Engineer: What is the target?

Analyst: An ArnR1-like winged helix-turn-helix domain-containing protein from Bacillota, possibly just one domain of it. The site spans strands, loops and helices.

Engineer: The target sequence is: MIKELYELGIITVKTPSGNPVKAYNIERTLCDILRKHNNVDIQIVSDAFKRYAKSSNKDIPRLSEYAKKLRVEKKLRAYLEVLL

The starting 94-residue minibinder is: MTEEDKKILKEIEKAIKSIDKEKDLDESVYEKYIKILERLVIFFEKEGDLILSIDAGSLIALFLFYMSEGEYPKSLLNALKAFLKRIAKIIKSR

Computed backbone of the complex, before any changes:
């Protein structure tokens, strides 16, 4: 249960040094920003969602799935209604 | 605290101060902070703090995303500063 949420959205990214690091994908990251936004500048929250909406790799169904599992779907819907 | 804890904590505290002094944000500035985050990824993996390691890696990914767009917002450095302050408290508490 907790382990499943921990692993939700883990991918591997290469750093400029060529080293692989584990990271959360963008959809998980957006949900984490919503969950812990008191630790994140409100300006970065708005900017991240705007950039996501413009990206070619967005996956709205996945974003919604993660929002449900992480219990931030009310926050996500409120934010998306402003941007959409 | 181990010697490794002291070394990484010193680097973290130096990074927090340097973020406040950044004026001309560019690729080289972002790459500097990515290297600090890479050290944190390795440090937390060795400590068994896998969640914190992935959190550091996720900030690297976000930096890289902005860099791929040619964008270097100060707000992302402010997010990094907040993360570093939290990490410093965690390390000091043990």
């Amino acid at each position: 249960m907790i382990k499943e949420l921990y692993e939700l959205g883990i991918i591997t990214v290469k750093t400029p040094s060529g080293n692989p690091v584990k990271a959360y994908n963008i959809e998980r990251t957006l949900c984490d920003i919503l969950r812990k936004h008191n630790n994140v500048d409100i300006q970065i929250v708005s900017d991240a969602f705007k950039r996501y909406a413009k990206s070619s790799n967005k996956d709205i169904p996945r974003l919604s799935e993660y929002a449900k599992k992480l219990r931030v779907e009310k926050k996500l819907r409120a934010y998306l209604e402003v941007l959409l | 605290m181990t010697e490794e804890d002291k070394k990484i904590l010193k680097e973290i505290e130096k990074a927090i101060k340097s973020i406040d002094k950044e004026k001309d944000l560019d690729e080289s500035v972002y790459e500097k902070y990515i290297k600090i985050l890479e050290r944190l990824v390795i440090f937390f993996e060795k400590e068994g703090d896998l969640i914190l390691s992935i959190d550091a890696g996720s900030l690297i990914a976000l930096f890289l995303f902005y860099m791929s767009e040619g964008e270097y917002p100060k707000s992302l450095l402010n997010a990094l500063k907040a993360f570093l302050k939290r990490i410093a408290k965690i390390i000091k508490s043990r």

How do they meet?

Analyst: Binder helix 3 runs from target Tyr6 past Tyr24 to Arg51, with helix 2 near target Pro16 and helix 4 on target Ile44. Every structure and outcome here is computed, with nothing measured.

Engineer: What do the binder substitutions Ile34Val, Leu50Val and Glu71Met do to affinity?

Analyst: They reduce predicted affinity. Val34 in helix 2 hardly reaches target Pro16, while Val50 still meets target Tyr6. Uncharged Met71 loses the loop's salt bridge to target Arg51, although binder Glu69 picks one up. Blame can't be assigned singly.

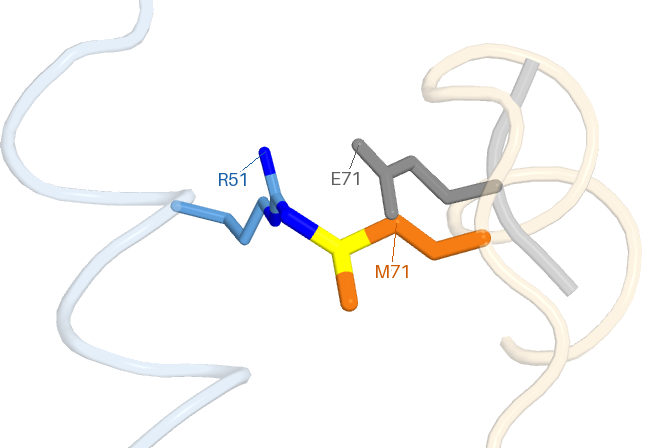
Glu71Met beside target Arg51, with the old side chain gray, the new one orange and target residues blue. Here and below, any dashes link polar atoms that lie close in one sampled model; the discussion ignores those that don't recur across predictions.

Engineer: In which direction do Ser53Lys, Ser58Ala and Leu64Asp push binding?

Analyst: Sharply downward in the prediction, with no reliable placement of the binder. In helix 3, Ala58 lacks the hydroxyl that bonded to target Tyr24's backbone, and Asp64 puts charge where leucine met target Pro16. Either could hurt, as could Lys53 near target Lys22.

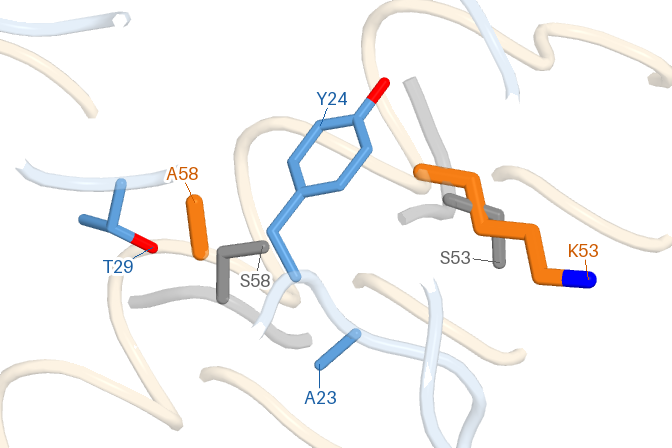
Ser58Ala and Ser53Lys with target Ala23, Tyr24 and Thr29.

Engineer: Is Ala82Ser a gain, a loss or neutral?

Analyst: Neutral, by prediction. Neither side chain holds a steady target contact from helix 4 in this candidate, so the working design keeps alanine.

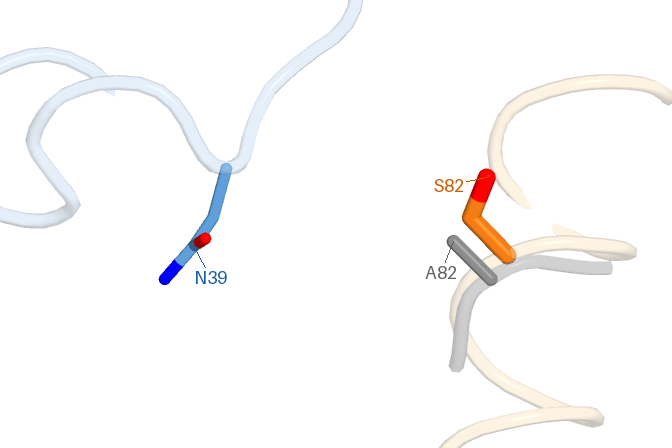
Ala82Ser with target Asn39.

Engineer: With Val41Ala, Ala61Val and Ala79Ile, would binding get stronger?

Analyst: Yes, it is predicted to strengthen. Val61 in helix 3 rests against target Val13 and Ile26, where alanine made little contact. Ile79 in helix 4 newly reaches target Ile44, and Ala41 still meets target Val21. Binder Phe65 also gains target Ile26, Tyr52 and Ser55. Fuller hydrophobic packing probably helps, and all three enter the working design.

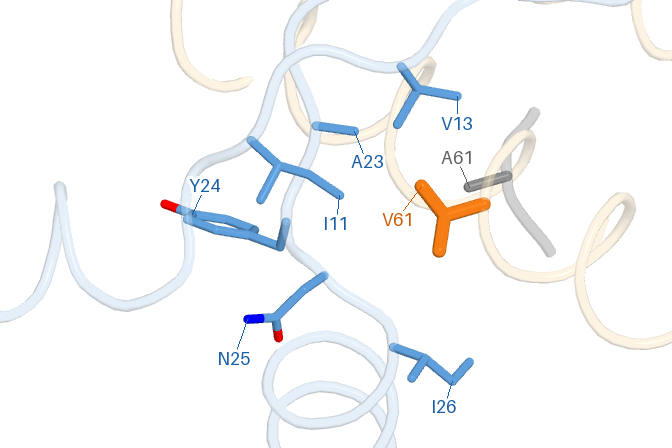
Ala61Val with target Val13, Ala23 and Ile26.

Engineer: What does Ile54Gln do to affinity?

Analyst: It lowers computed affinity. Isoleucine in helix 3 lies against target Tyr6, Lys22, Ala23 and Tyr24, but glutamine retains only the tyrosines. Binder Ser58 also loses its backbone partner at target Tyr24. A polar amide seems ill-suited to this largely nonpolar patch.

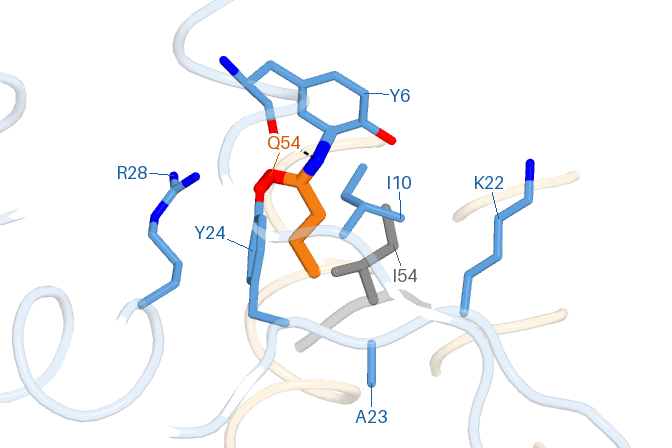
Ile54Gln with target Tyr6, Lys22, Ala23 and Tyr24.

Engineer: Which way do Ile34Ala, Phe65Tyr and Glu71Asp move binding?

Analyst: Far downward, as modelled. Ala34 only grazes target Pro16. Tyr65 hydrogen-bonds to target Arg51's backbone but gives up phenylalanine's packing on target Ile26, Tyr52 and Ser55. Asp71 keeps the salt bridge, so lost packing is a plausible cause.

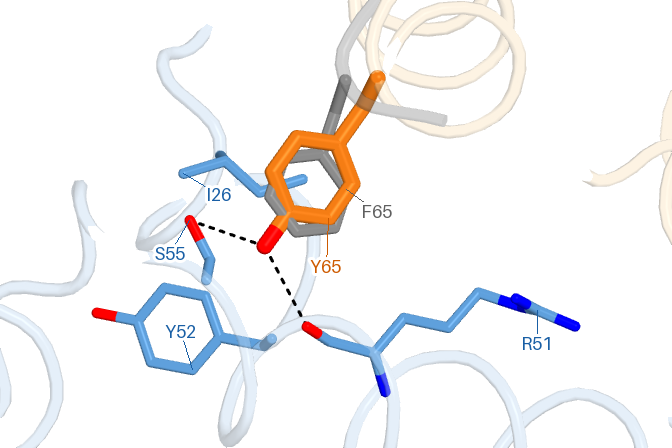
Phe65Tyr with target Ile26, Arg51, Tyr52 and Ser55.

Engineer: How would you label Leu50Ile, Ser75Ile and Asn78Thr together?

Analyst: A predicted loss, which the contacts don't explain. Position 50 still brushes target Tyr6, position 75 still meets target Ile44, and position 78 stays without a steady partner.

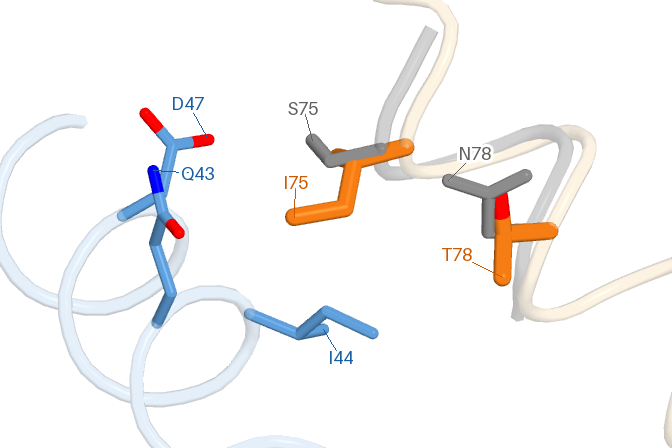
Ser75Ile and Asn78Thr with target Gln43, Ile44 and Asp47.

Engineer: Would Glu69Lys strengthen binding?

Analyst: No, it is expected to weaken instead. Lysine in helix 3 makes closer contact with target Ser55 than glutamate does, but brings positive charge near target Arg51 and Lys54. Repulsion may outweigh the added contact.

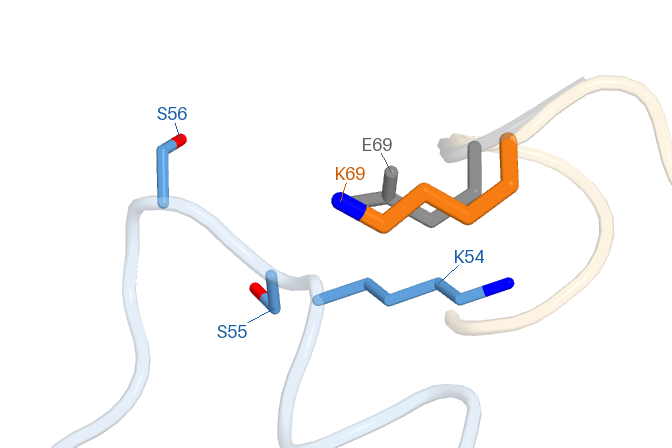
Glu69Lys with target Lys54 and Ser55.

Engineer: How does Tyr66Phe affect affinity?

Analyst: It raises predicted affinity. Tyrosine in helix 3 hydrogen-bonds to target Asp47 and the backbone of Ala48, whereas phenylalanine packs against both and stays on target Arg51. That arginine gains hydrogen bonds from binder Ser68 and Phe65's backbone, while losing binder Glu71. The ring apparently sits better without its hydroxyl, and Phe66 joins the working design.

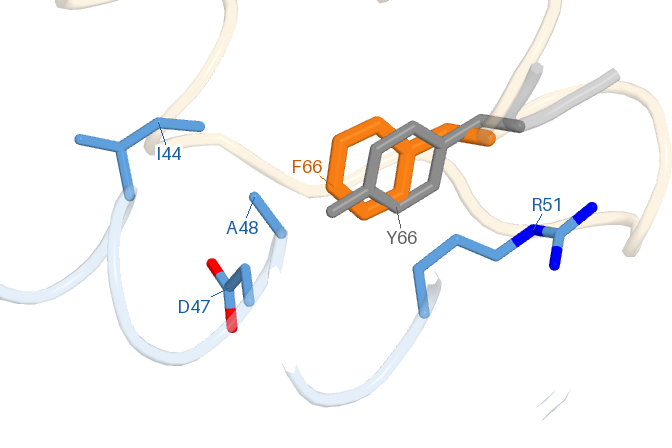
Tyr66Phe with target Asp47, Ala48 and Arg51.

Engineer: Where do Phe63Leu, Phe65Tyr and Glu69Asn send binding?

Analyst: Steeply down in the model. Tyr65 keeps target Ile26 and Tyr52 but loses Arg51 and Ser55, and Asn69 largely lets go of that arginine. Position 63 has no steady target contact either way. Tyr65 again accompanies a large drop, though never alone.

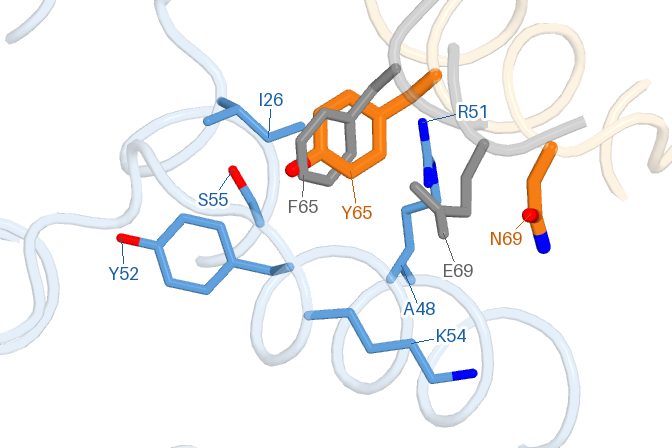
Phe65Tyr and Glu69Asn with target Ile26, Arg51, Tyr52 and Ser55.

Engineer: Gain, loss or neutral for Gly57Ile?

Analyst: A large predicted loss. Glycine in helix 3 skims target Val21, Lys22 and Ala23. Isoleucine presses on Val21 and Ala23, the binder shifts, and its Glu38 loses hydrogen bonds to target Thr15 and Asn19. There is probably too little room for a bulky side chain.

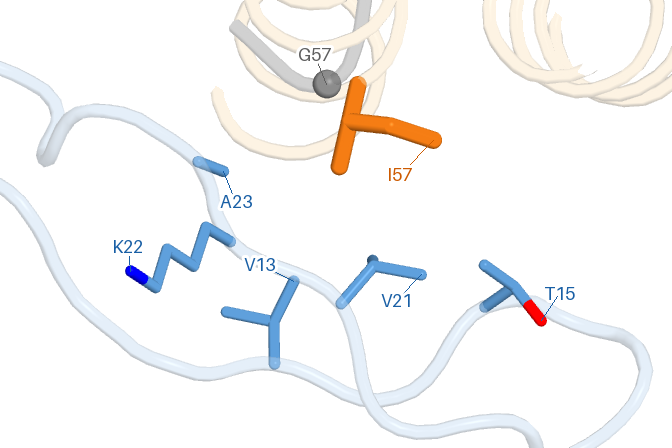
Gly57Ile with target Val21, Lys22 and Ala23.

Engineer: If the binder carried Glu69Leu, Ser75Val and Ile79Leu, would it bind more tightly?

Analyst: No, more weakly, by prediction. Leu69 leaves target Arg51. Val75 keeps target Ile44 but loses Gln43 and the hydrogen bond serine now makes to target Asp47. Leu79 trades target Val40 for His37. Removing polar groups beside charged partners may be the cost.

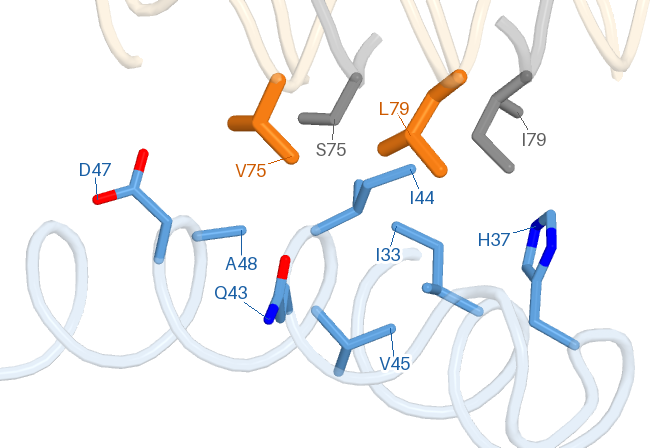
Ser75Val and Ile79Leu with target His37, Ile44 and Asp47.

Engineer: What happens to affinity with Ile54Leu, Asp55Phe and Glu69Leu?

Analyst: Computed affinity falls. Leu54 keeps isoleucine's partners and adds target Tyr6, Phe55 finds no steady partner, and Leu69 stays on target Arg51. That arginine loses its hydrogen bonds to binder Phe65 and Ser68, which may matter, but the responsible substitution is unclear.

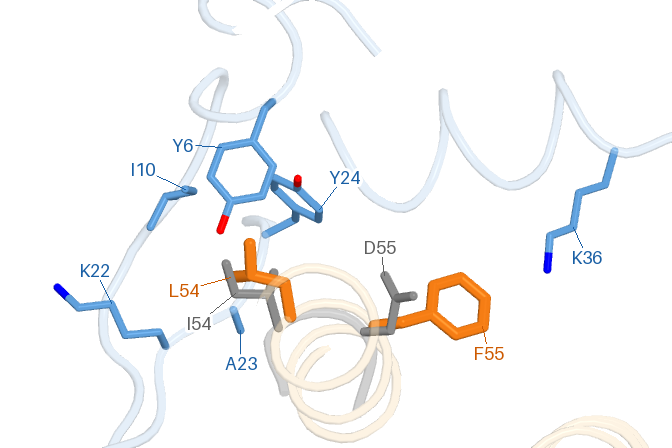
Ile54Leu and Asp55Phe with target Tyr6, Tyr24 and Lys36.

Engineer: In which direction do Glu38Leu, Ser58Ile and Val61Thr push binding?

Analyst: Strongly downward in the prediction. Leu38 loses the hydrogen bonds to target Thr15, Ser17 and Asn19. Ile58 cannot bond to target Tyr24's backbone, and Thr61 takes over that role while leaving target Val13. The binder shifts, so the new contacts may reflect a poorer fit.

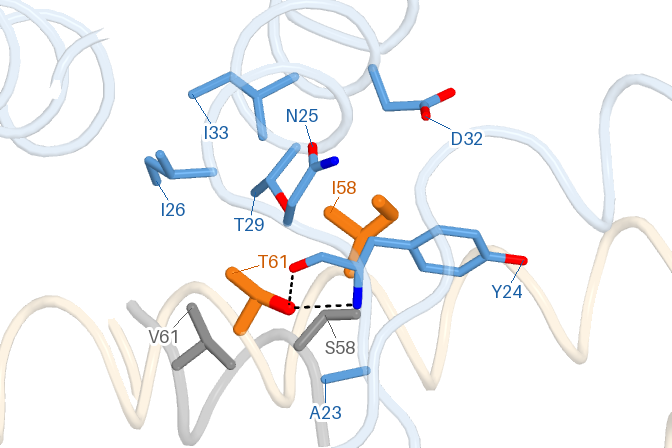
Val61Thr and Ser58Ile with target Tyr24, Ile26 and Thr29.

Engineer: How would you label Glu38Ile?

Analyst: Neutral for predicted binding. Isoleucine in helix 2 drops those same hydrogen bonds but stays against target Thr15, while binder Ile42 reaches target Asn19. The bonds seem replaceable, so their loss alone probably doesn't explain the previous candidate. The working design keeps Glu38.

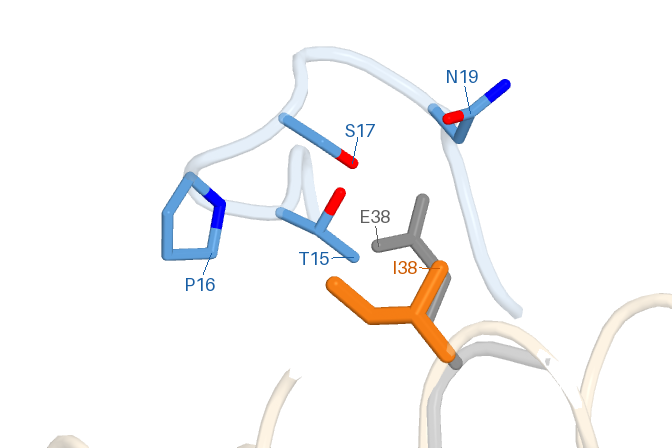
Glu38Ile with target Thr15, Ser17 and Asn19.

Engineer: Would Ser53Ala, Phe65Val and Pro73Thr make binding stronger?

Analyst: No, it is predicted to weaken greatly. Val65 loses target Ile26, Tyr52 and Ser55 and scarcely reaches Arg51. Thr73 gives up the loop's contact with target Asp47, while position 53 changes little. The missing aromatic ring is the likeliest cause, though it isn't isolated.

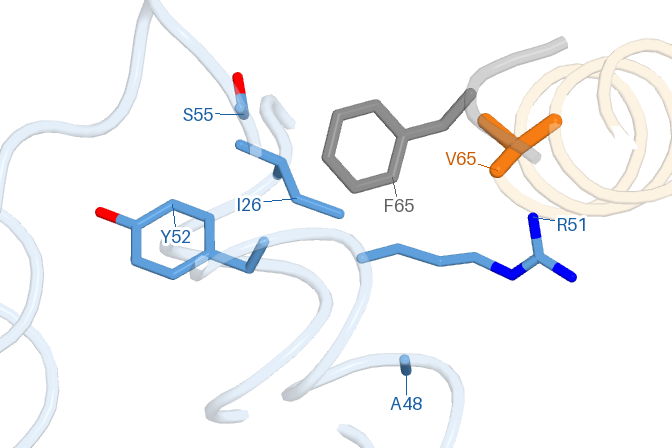
Phe65Val with target Ile26, Arg51, Tyr52 and Ser55.

Engineer: What do Met1Pro, Ile51His and Ser53His do to affinity?

Analyst: They increase modelled affinity. In helix 3, His53 lies against target Val21 and Lys22 and hydrogen-bonds to the latter's backbone, where serine made little contact. His51 stays on target Tyr6 and adds a hydrogen bond through its own backbone. Pro1 has no steady partner. The histidines plausibly supply the gain, and all three enter the working design.

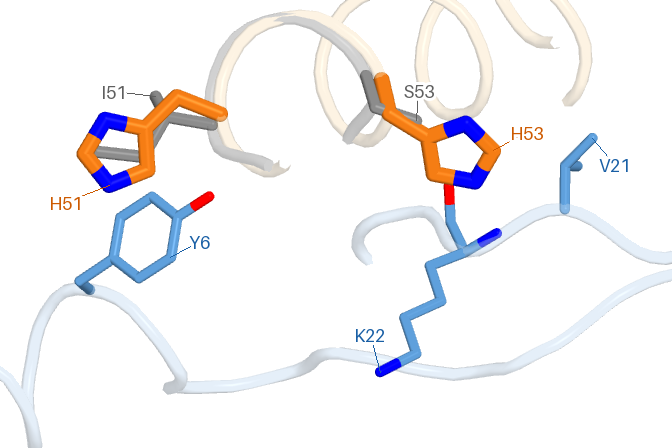
Ser53His and Ile51His with target Tyr6, Val21 and Lys22.

Engineer: Which way does Glu71Asp alone move binding?

Analyst: Far downward, as computed. Glutamate now forms a salt bridge with target Lys54, and the shorter aspartate pairs with target Arg51 instead. Binder Ile60, Val61 and Leu64 lose contacts with target Thr15, Ile26 and Pro16, respectively. Reach appears to matter as well as charge, so Asp71 may also have hurt the earlier candidate carrying it.

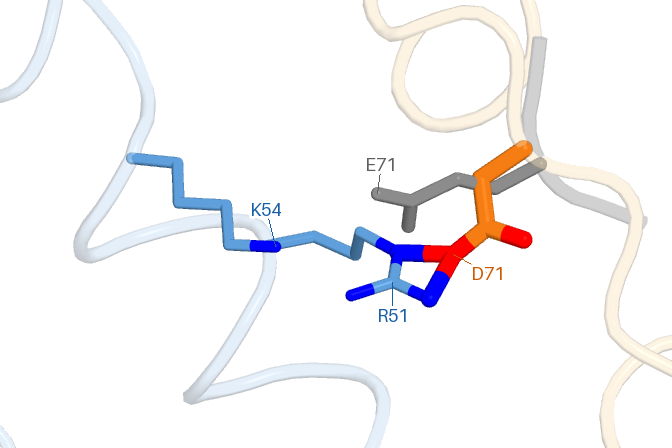
Glu71Asp with target Arg51 and Lys54.

Engineer: Is Phe66Tyr a gain, a loss or neutral?

Analyst: A large predicted loss. Tyrosine keeps target Arg51 but leaves Asp47 and Ala48, and binder Ile60, Val61 and Leu62 also lose contacts. This supports the idea that the hydroxyl disturbs how helix 3 sits.

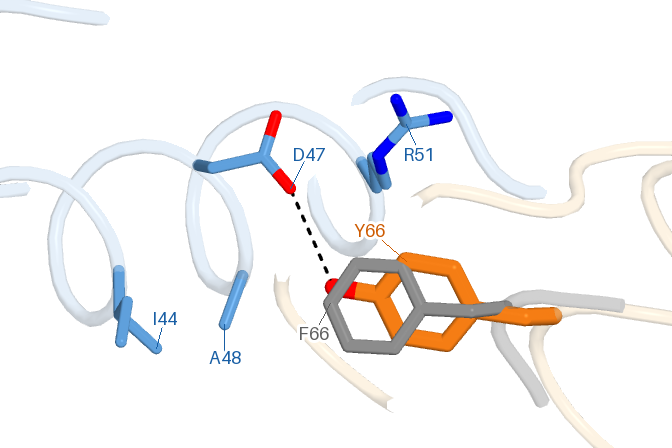
Phe66Tyr with target Asp47, Ala48 and Arg51.

Engineer: Which design is best overall?

Analyst: The one carrying Met1Pro, Val41Ala, Ile51His, Ser53His, Ala61Val, Tyr66Phe and Ala79Ile. Its predicted binding is far better than the start's, and its interface is confidently modelled.

Its sequence is: PTEEDKKILKEIEKAIKSIDKEKDLDESVYEKYIKILERLAIFFEKEGDLHLHIDAGSLIVLFLFFMSEGEYPKSLLNILKAFLKRIAKIIKSR

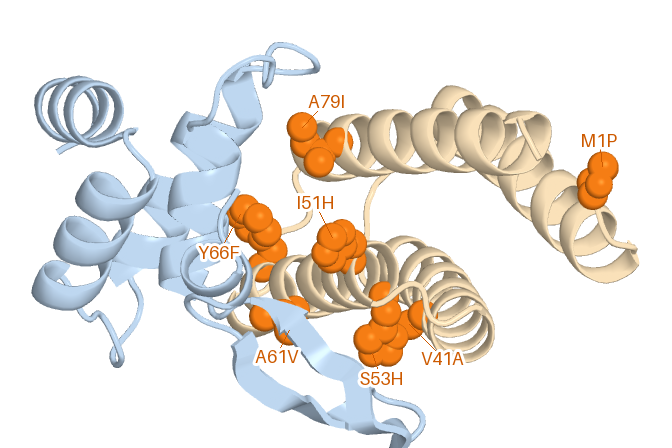
The final complex, with the target pale blue, the binder pale orange and side chains that differ from the start as orange spheres.

Engineer: What does this target want from a binder?

Analyst: The predictions favor a close-fitting, largely hydrophobic helix 3: Ile54 against target Tyr6 and Tyr24, glycine at 57, and phenylalanines at 65 and 66 around target Arg51. Val61 on target Val13 and Ile26, Ile79 on target Ile44, and histidines at 51 and 53 also look useful, though they arrive in groups.

The favored polar residues are glutamates at binder positions 69 and 71, near target Arg51 and Lys54, and, less certainly, serines at 58 and 75, bonding to target Tyr24's backbone and Asp47. Position 38 tolerates isoleucine and 82 serine. The predictions argue against bulk at 57, glutamine at 54, tyrosine at 66, lysine at 69, aspartate at 71 and, probably, tyrosine or valine at 65.